The starting design is a helical minibinder of 83 residues, set against the Obg domain of the GTPase Obg from Baumannia cicadellinicola subsp. Homalodisca coagulata.

Target: MKFIDEATIIVAAGDGGNGCISFRREKYIPFGPAEGGDGGNGGNVWLQADENLNTLIDYHFQHNFHAENGKHGQGKNFTGKCGKDLTIKVPIGTRVVDQNTNEILGDLIVHQQYLLVAKGGLRGLGNNHFKSSANCTPRKKTNGTKGEIRRLQLELILL

Starting binder: MSERERRNRRVNLDTIEFLFRRLARNGPGDESAREKIESLIRNFSGPARERLERVYRAVLEGAGSDDESMDRIMEEIFRELLQ

Co-folded model of the target and the binder:
Amino acid sequence: MKFIDEATIIVAAGDGGNGCISFRREKYIPFGPAEGGDGGNGGNVWLQADENLNTLIDYHFQHNFHAENGKHGQGKNFTGKCGKDLTIKVPIGTRVVDQNTNEILGDLIVHQQYLLVAKGGLRGLGNNHFKSSANCTPRKKTNGTKGEIRRLQLELILL
Amino acid sequence: MSERERRNRRVNLDTIEFLFRRLARNGPGDESAREKIESLIRNFSGPARERLERVYRAVLEGAGSDDESMDRIMEEIFRELLQ
Repeated sequence: MKFIDEATIIVAAGDGGNGCISFRREKYIPFGPAEGGDGGNGGNVWLQADENLNTLIDYHFQHNFHAENGKHGQGKNFTGKCGKDLTIKVPIGTRVVDQNTNEILGDLIVHQQYLLVAKGGLRGLGNNHFKSSANCTPRKKTNGTKGEIRRLQLELILL
Repeated sequence: MSERERRNRRVNLDTIEFLFRRLARNGPGDESAREKIESLIRNFSGPARERLERVYRAVLEGAGSDDESMDRIMEEIFRELLQ
């Protein structure tokens, strides 16, 4: 492989938010039905080709990039907000390789082309999700999952 | 089609599937998903691009609203565009 510029970056997608355990509070009822909300998904990390860029020089100075975590669920079936995605701009002609697996994730060759490089973690589920006709007061929730973390080799190649 | 071109097409189609599912969940008001889908479709040409544009329009109108129907849509796309 021949290329004219290269850089290494670490990208971390956001974690999913946790689900909540919550019960509706009503007079004379110790535990009302489950009403814990889900968390939000973590934000994704994208690369985008930008015709106005012609070097990877910025990525020699900034190596770490993080998308936003999803927020936790709350009571009253309130769903946590999803984390914001992060977009990292690179020159047209950039090849992206996962350094840990040596897998080529893609080539960014068209202006404004997007490549997904790290998936955000999945939301956790609140106890409202686990209600059934047999049990309207479950004491179960799940946690959000971790977002992907990848070490990327960026290679600016001649097209 | 070269092996590099097939790999890039597969990557782009995987990404389009991810975004189609996101768009189906969030609805046509998800401008971020729409922008990225439209950008990715521009990487295709000829009949392939026309096919993806038709599917995209259908998804905006509610096609693929559940996982099973989206699975069928994407299975057809992968079969037709990676042959």

Two binder helices meet the target. From helix 1, Thr15, Phe18 and Leu19 gather on the target's Trp46, and Arg22 forms a salt bridge with its Asp85. From helix 2, Lys36 lies against the target's Trp46 and Tyr114, while Ser39 and Asn43 meet the stretch from Val110 to Tyr114.

All structures and effects on binding here are computed, not measured. Each design modifies the incumbent, the best so far, and is compared with it.

Is E35W+S39H an improvement over the incumbent? Prediction: no, a large step backward. Binder Ser39, on helix 2, hydrogen-bonds to the backbone of target Gln112 and rests on Tyr114, which binder Glu35 only grazes. Two bulky rings may crowd this spot, but the variant has no reliable placement to inspect.

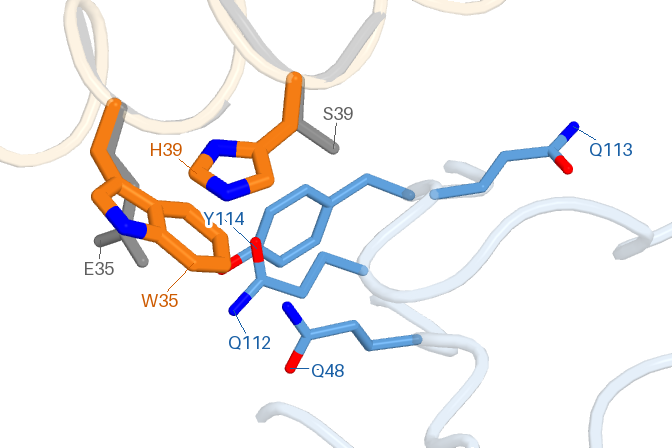
S39H and E35W on the earlier pose near target Gln112 and Tyr114, with old side chains gray, new ones orange and target residues blue. Throughout, dashed lines are the polar contacts of just the one model drawn; a bond that most other predictions lack is treated as absent in the text.

Would V11Q+F18W+K36R help or hurt the interaction? Prediction: hurt, badly. Binder Phe18 fits against target Asn44, Trp46 and Leu116, and Val11 brushes Leu105 and Leu115. Enlarging the ring, making position 11 polar and reshaping Lys36 could each disturb the packing, and the binder's position becomes uncertain.

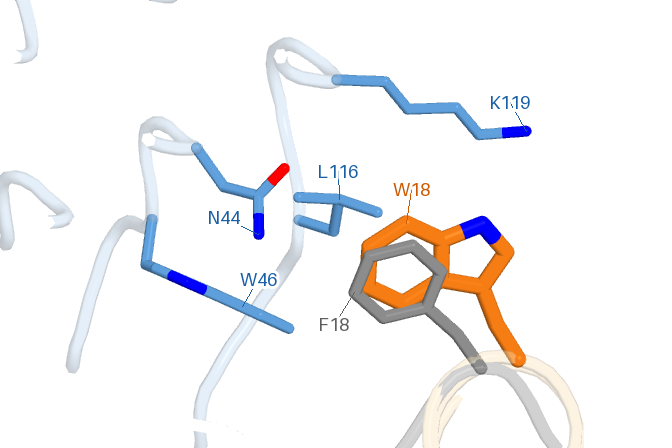
F18W beside target Asn44, Trp46, Leu116 and Lys119.

How would binding shift with R4K+L40H? Prediction: it would likely weaken sharply. Lysine keeps the positive charge of binder Arg4 near target Arg95, while histidine puts a polar ring where Leu40 skims target Tyr114. No dependable pose emerges, and such modest contacts do not explain so large a loss.

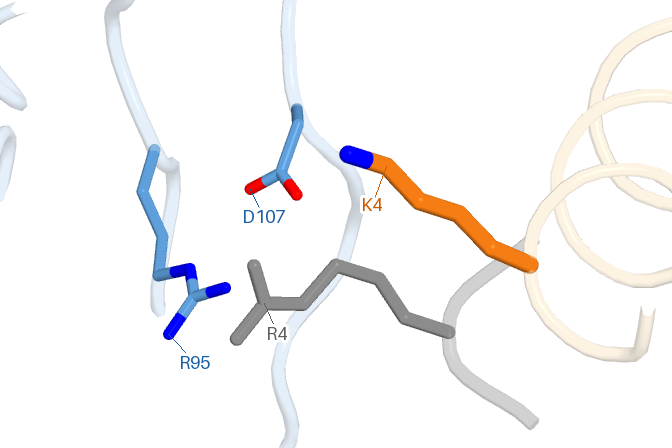
R4K near target Arg95 and Asp107.

Should N12T+F18L+K36E go forward? Prediction: no, it seems to undermine binding severely. Binder Asn12 hardly reaches target Gln113, but the other substitutions remove an aromatic ring and reverse a charge, both beside target Trp46. Either could account for the lack of a settled complex.

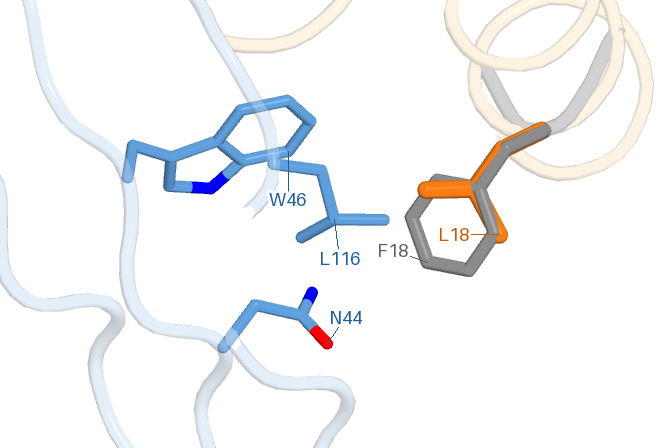
F18L, laid onto the earlier pose, with target Asn44, Trp46 and Leu116.

Say we engineer in K36W+N43L: gain, loss or no real change? Prediction: a heavy loss. Binder Lys36 lays a slender, flexible chain against target Trp46 and Tyr114, where a rigid indole may not fit. Leucine replaces an amide resting on target Val110 and Gln113. With no trustworthy pose, the two effects cannot be separated.

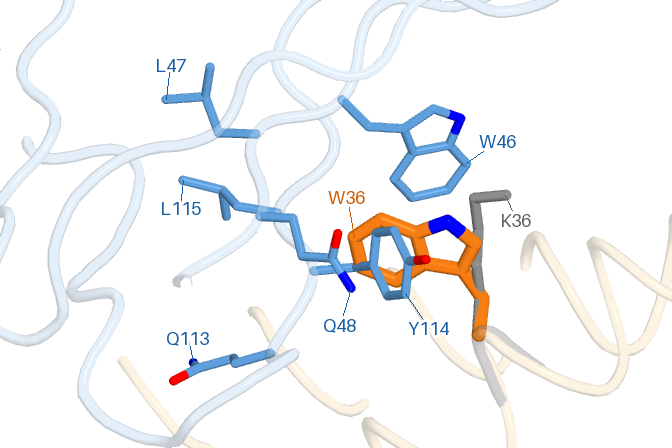
K36W, laid onto the earlier pose, among target residues including Trp46 and Tyr114.

Weaker or stronger: the binder with T15W+R22H+E35S? Prediction: much weaker. Tryptophan adds bulk where the small binder Thr15 meets target Trp46, and serine shortens Glu35 near target Tyr114. Histidine, shorter than Arg22 and mostly neutral, would hardly sustain the salt bridge to target Asp85. The docking is left unresolved.

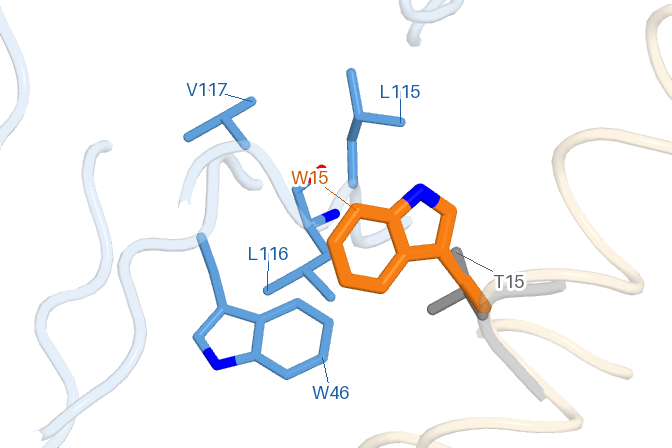
T15W, laid onto the earlier pose, near target Trp46, Leu115 and Leu116.

Does E35R+K36R improve on the incumbent? Prediction: no, it falls far behind, without a clear binding position. Binder residue 36 stays positive but brings a broad guanidinium group to target Trp46 and Tyr114, while its neighbour reverses charge. Retaining the charge at 36 is apparently not enough for this pair.

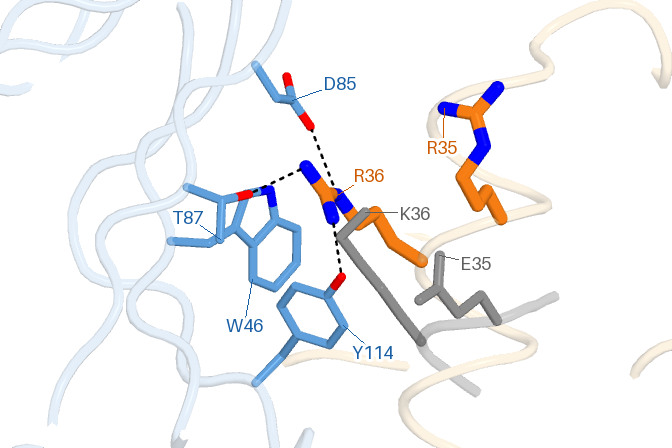
K36R and E35R with target Trp46, Asp85, Thr87 and Tyr114.

Would R22N+K36F help or hurt? Prediction: hurt, considerably. Asparagine cannot replace the binder's salt bridge to target Asp85, and phenylalanine must fit where lysine met two target rings. No convincing complex forms, so the starting design remains the incumbent.

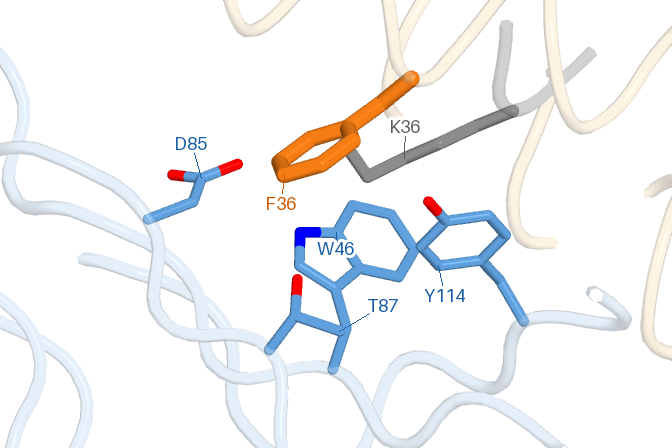
K36F with target Trp46, Asp85, Thr87 and Tyr114.

How would binding shift with S32D+N43R? Prediction: it would probably strengthen. Binder Arg43 keeps the asparagine's contacts with target Val110 and Gln113 and also reaches Ile109, plausibly through its longer chain. Binder Arg7 gains target Ile104, while Phe18 leaves Trp46. Ser32 had no steady contact, and Asp32 sits near the like-charged target Asp85, which offers no obvious benefit. Both substitutions enter the new incumbent.

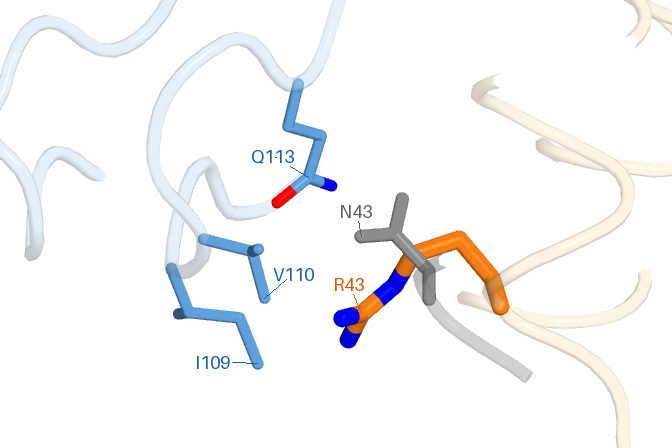
N43R against target Ile109, Val110 and Gln113.

Should N8S+V11A be adopted? Prediction: no, it seems to damage binding greatly. In the incumbent's helix 1, Val11 rests on target Leu105 and Asn8 grazes Gly106 and Asp107. Neither smaller replacement holds a steady contact, and binder Arg7 loses Ile104, suggesting that this end of the helix loosens.

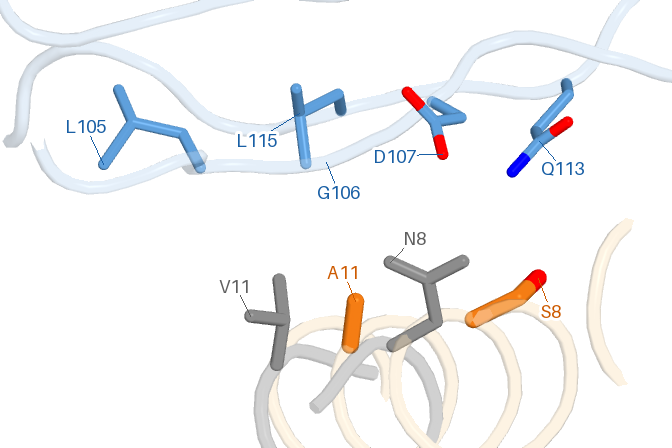
V11A and N8S near target Leu105, Gly106 and Asp107.

Say we introduce N8H+L40V+R43Y: gain, loss or no real change? Prediction: a loss. Binder Tyr43 keeps target Ile109 but gives up Val110 and Gln113, while Val40, like leucine, only skims Tyr114. Binder His8, Asn12 and Arg42 gain hydrogen bonds to target Asp107, Gln113 and Gln112 respectively, and Phe18 regains Trp46. These additions may not repay the packing lost at 43.

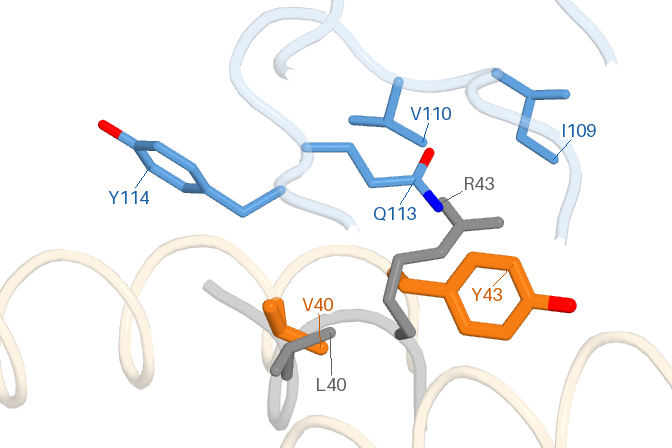
R43Y and L40V with target Ile109, Val110, Gln113 and Tyr114.

Weaker or stronger with N8D+R43K? Prediction: far weaker. Binder Lys43 trades arginine's packing for a hydrogen bond to the backbone of target His111. Binder Asp8 now meets target Val110, a poor partner for a carboxylate, and Arg7 loses Ile104. The binder appears to have shifted on the target.

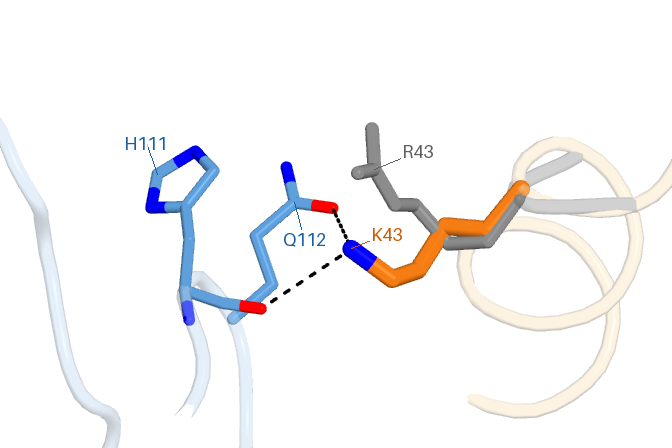
R43K near target His111 and Gln112, with the old binder laid onto the new pose.

Is N8S+V11A+N12M an improvement? Prediction: no, a major setback. Binder Ser8 now hydrogen-bonds to target Gln113 and the Asp107 backbone, Met12 gains packing on Gln113, and Arg7 forms a salt bridge with Asp107. These gains do not explain the result. As before, though, Ala11 lacks valine's firm contact with target Leu105.

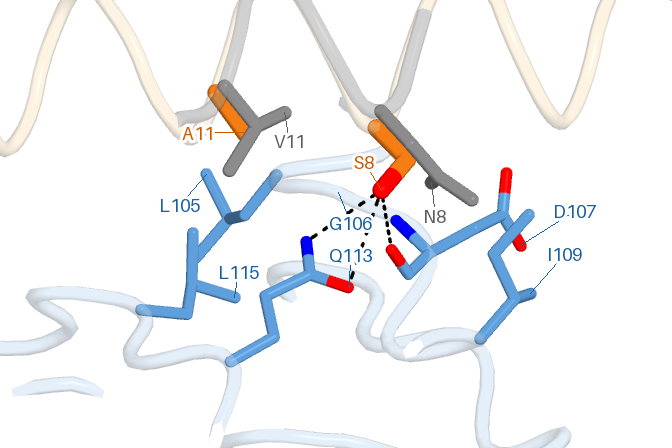
N8S and V11A near target Leu105, Asp107 and Gln113, with the old binder laid onto the new pose.

Would N8P+E35N+K36Q help or hurt? Prediction: hurt, severely, leaving the pose in doubt. Proline at binder position 8 removes a backbone hydrogen-bond donor and may distort helix 1. The other substitutions alter both Glu35, which in this incumbent hydrogen-bonds to target Tyr114, and Lys36, which lies on that same ring.

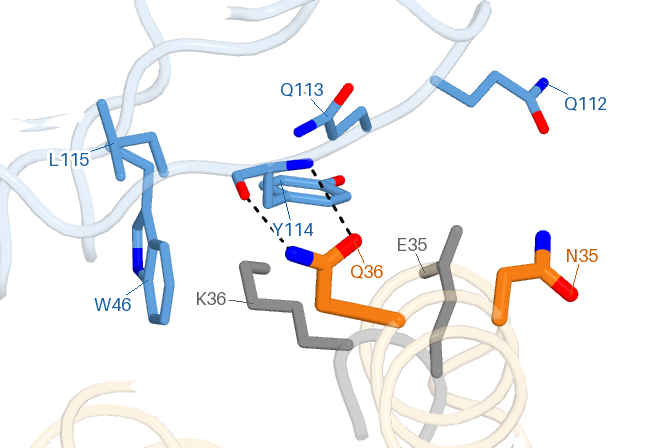
K36Q and E35N near target Trp46 and Tyr114.

How would binding shift with N8R+K36R+E68R? Prediction: it would likely weaken a great deal, with no assured docking. Binder Arg8 adds length and charge near target Asp107, and Glu68, on helix 4, has no steady contact to lose. Arginine at 36, beside target Trp46 and Tyr114, is a recurring suspect, though never tested alone.

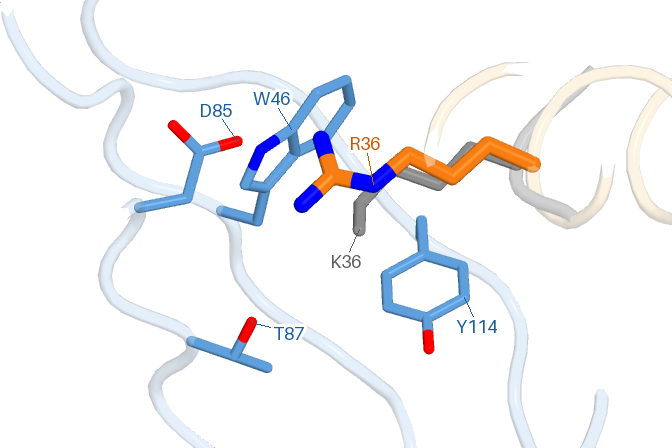
K36R, laid onto the earlier pose, with target Trp46, Asp85, Thr87 and Tyr114.

Should N12M+T15N+I37L go forward? Prediction: yes, it seems to boost binding. Binder Asn15 exchanges threonine's packing on target Trp46 for a hydrogen bond to the Leu116 backbone, a good use for an amide. Binder Phe18 returns to Trp46, while Arg7 leaves Ile104. Positions 12 and 37 have no steady target contact before or after, so the new bond is a plausible but unproven cause. All three join the incumbent.

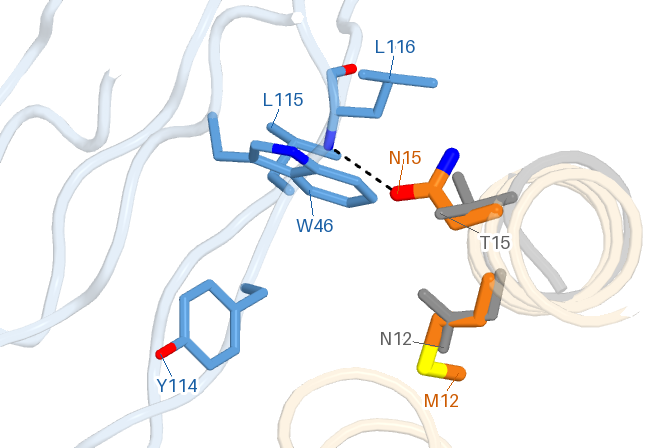
T15N and N12M near target Trp46, Tyr114, Leu115 and Leu116.

Say we engineer in R43L+R54E: gain, loss or no real change? Prediction: a gain. Binder Leu43 covers target Val110 and Gln113, as arginine does in the incumbent, with a compact nonpolar chain suited to valine. Binder Asn15 adds packing on target Trp46 and Leu40 on Tyr114, although Arg7 nears the like-charged Arg95. Position 54, on helix 3, makes no steady contact either way, but an indirect effect remains possible. Both are kept, and Leu43's success here casts suspicion on K36W in their earlier pairing.

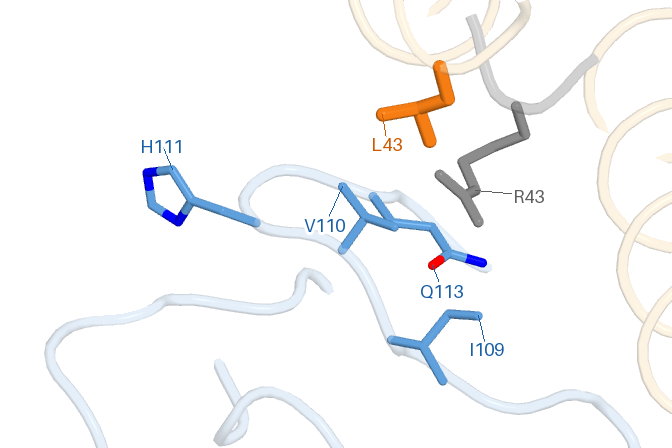
R43L with target Ile109, Val110, His111 and Gln113.

This design is the best overall. It differs from the start by N12M+T15N+S32D+I37L+N43L+R54E, has a confidently modelled interface and is predicted to bind far better.

Final binder: MSERERRNRRVMLDNIEFLFRRLARNGPGDEDAREKLESLIRLFSGPARERLEEVYRAVLEGAGSDDESMDRIMEEIFRELLQ

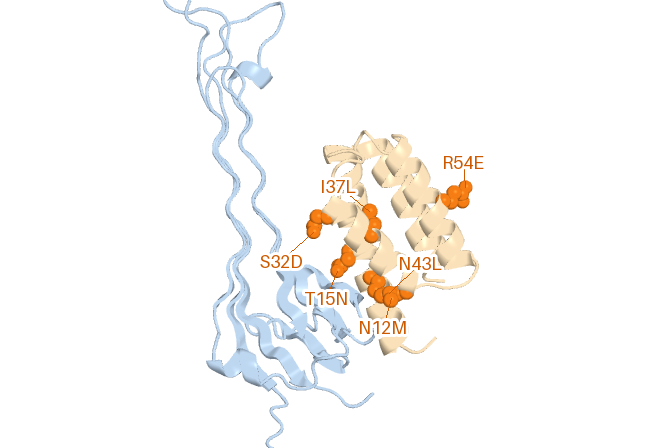
The final complex, with the target pale blue, the binder pale orange and side chains that differ from the start as orange spheres.

The predictions favor a binder that closely covers the target's Trp46 and Tyr114. On helix 1, that means Phe18 and Leu19 against Trp46, a small amide at 15 bonding to the Leu116 backbone, and Arg22 pairing with Asp85. On helix 2, it means Lys36 across both rings, Glu35 and Leu40 on Tyr114, and a small Ser39 bonding to the Gln112 backbone. Binder position 43 does best with leucine or arginine lying on target Val110 and Gln113.

The predictions disfavor bulky rings at binder positions 15, 36 and 39, and every tested replacement of Asn8, Val11, Phe18, Arg22, Glu35 or Lys36. Because substitutions always come in groups, these are cautions rather than individual verdicts. Extra hydrogen bonds do not reliably make up for lost packing, while some like charges nearby, such as binder Asp32 by target Asp85, appear tolerable.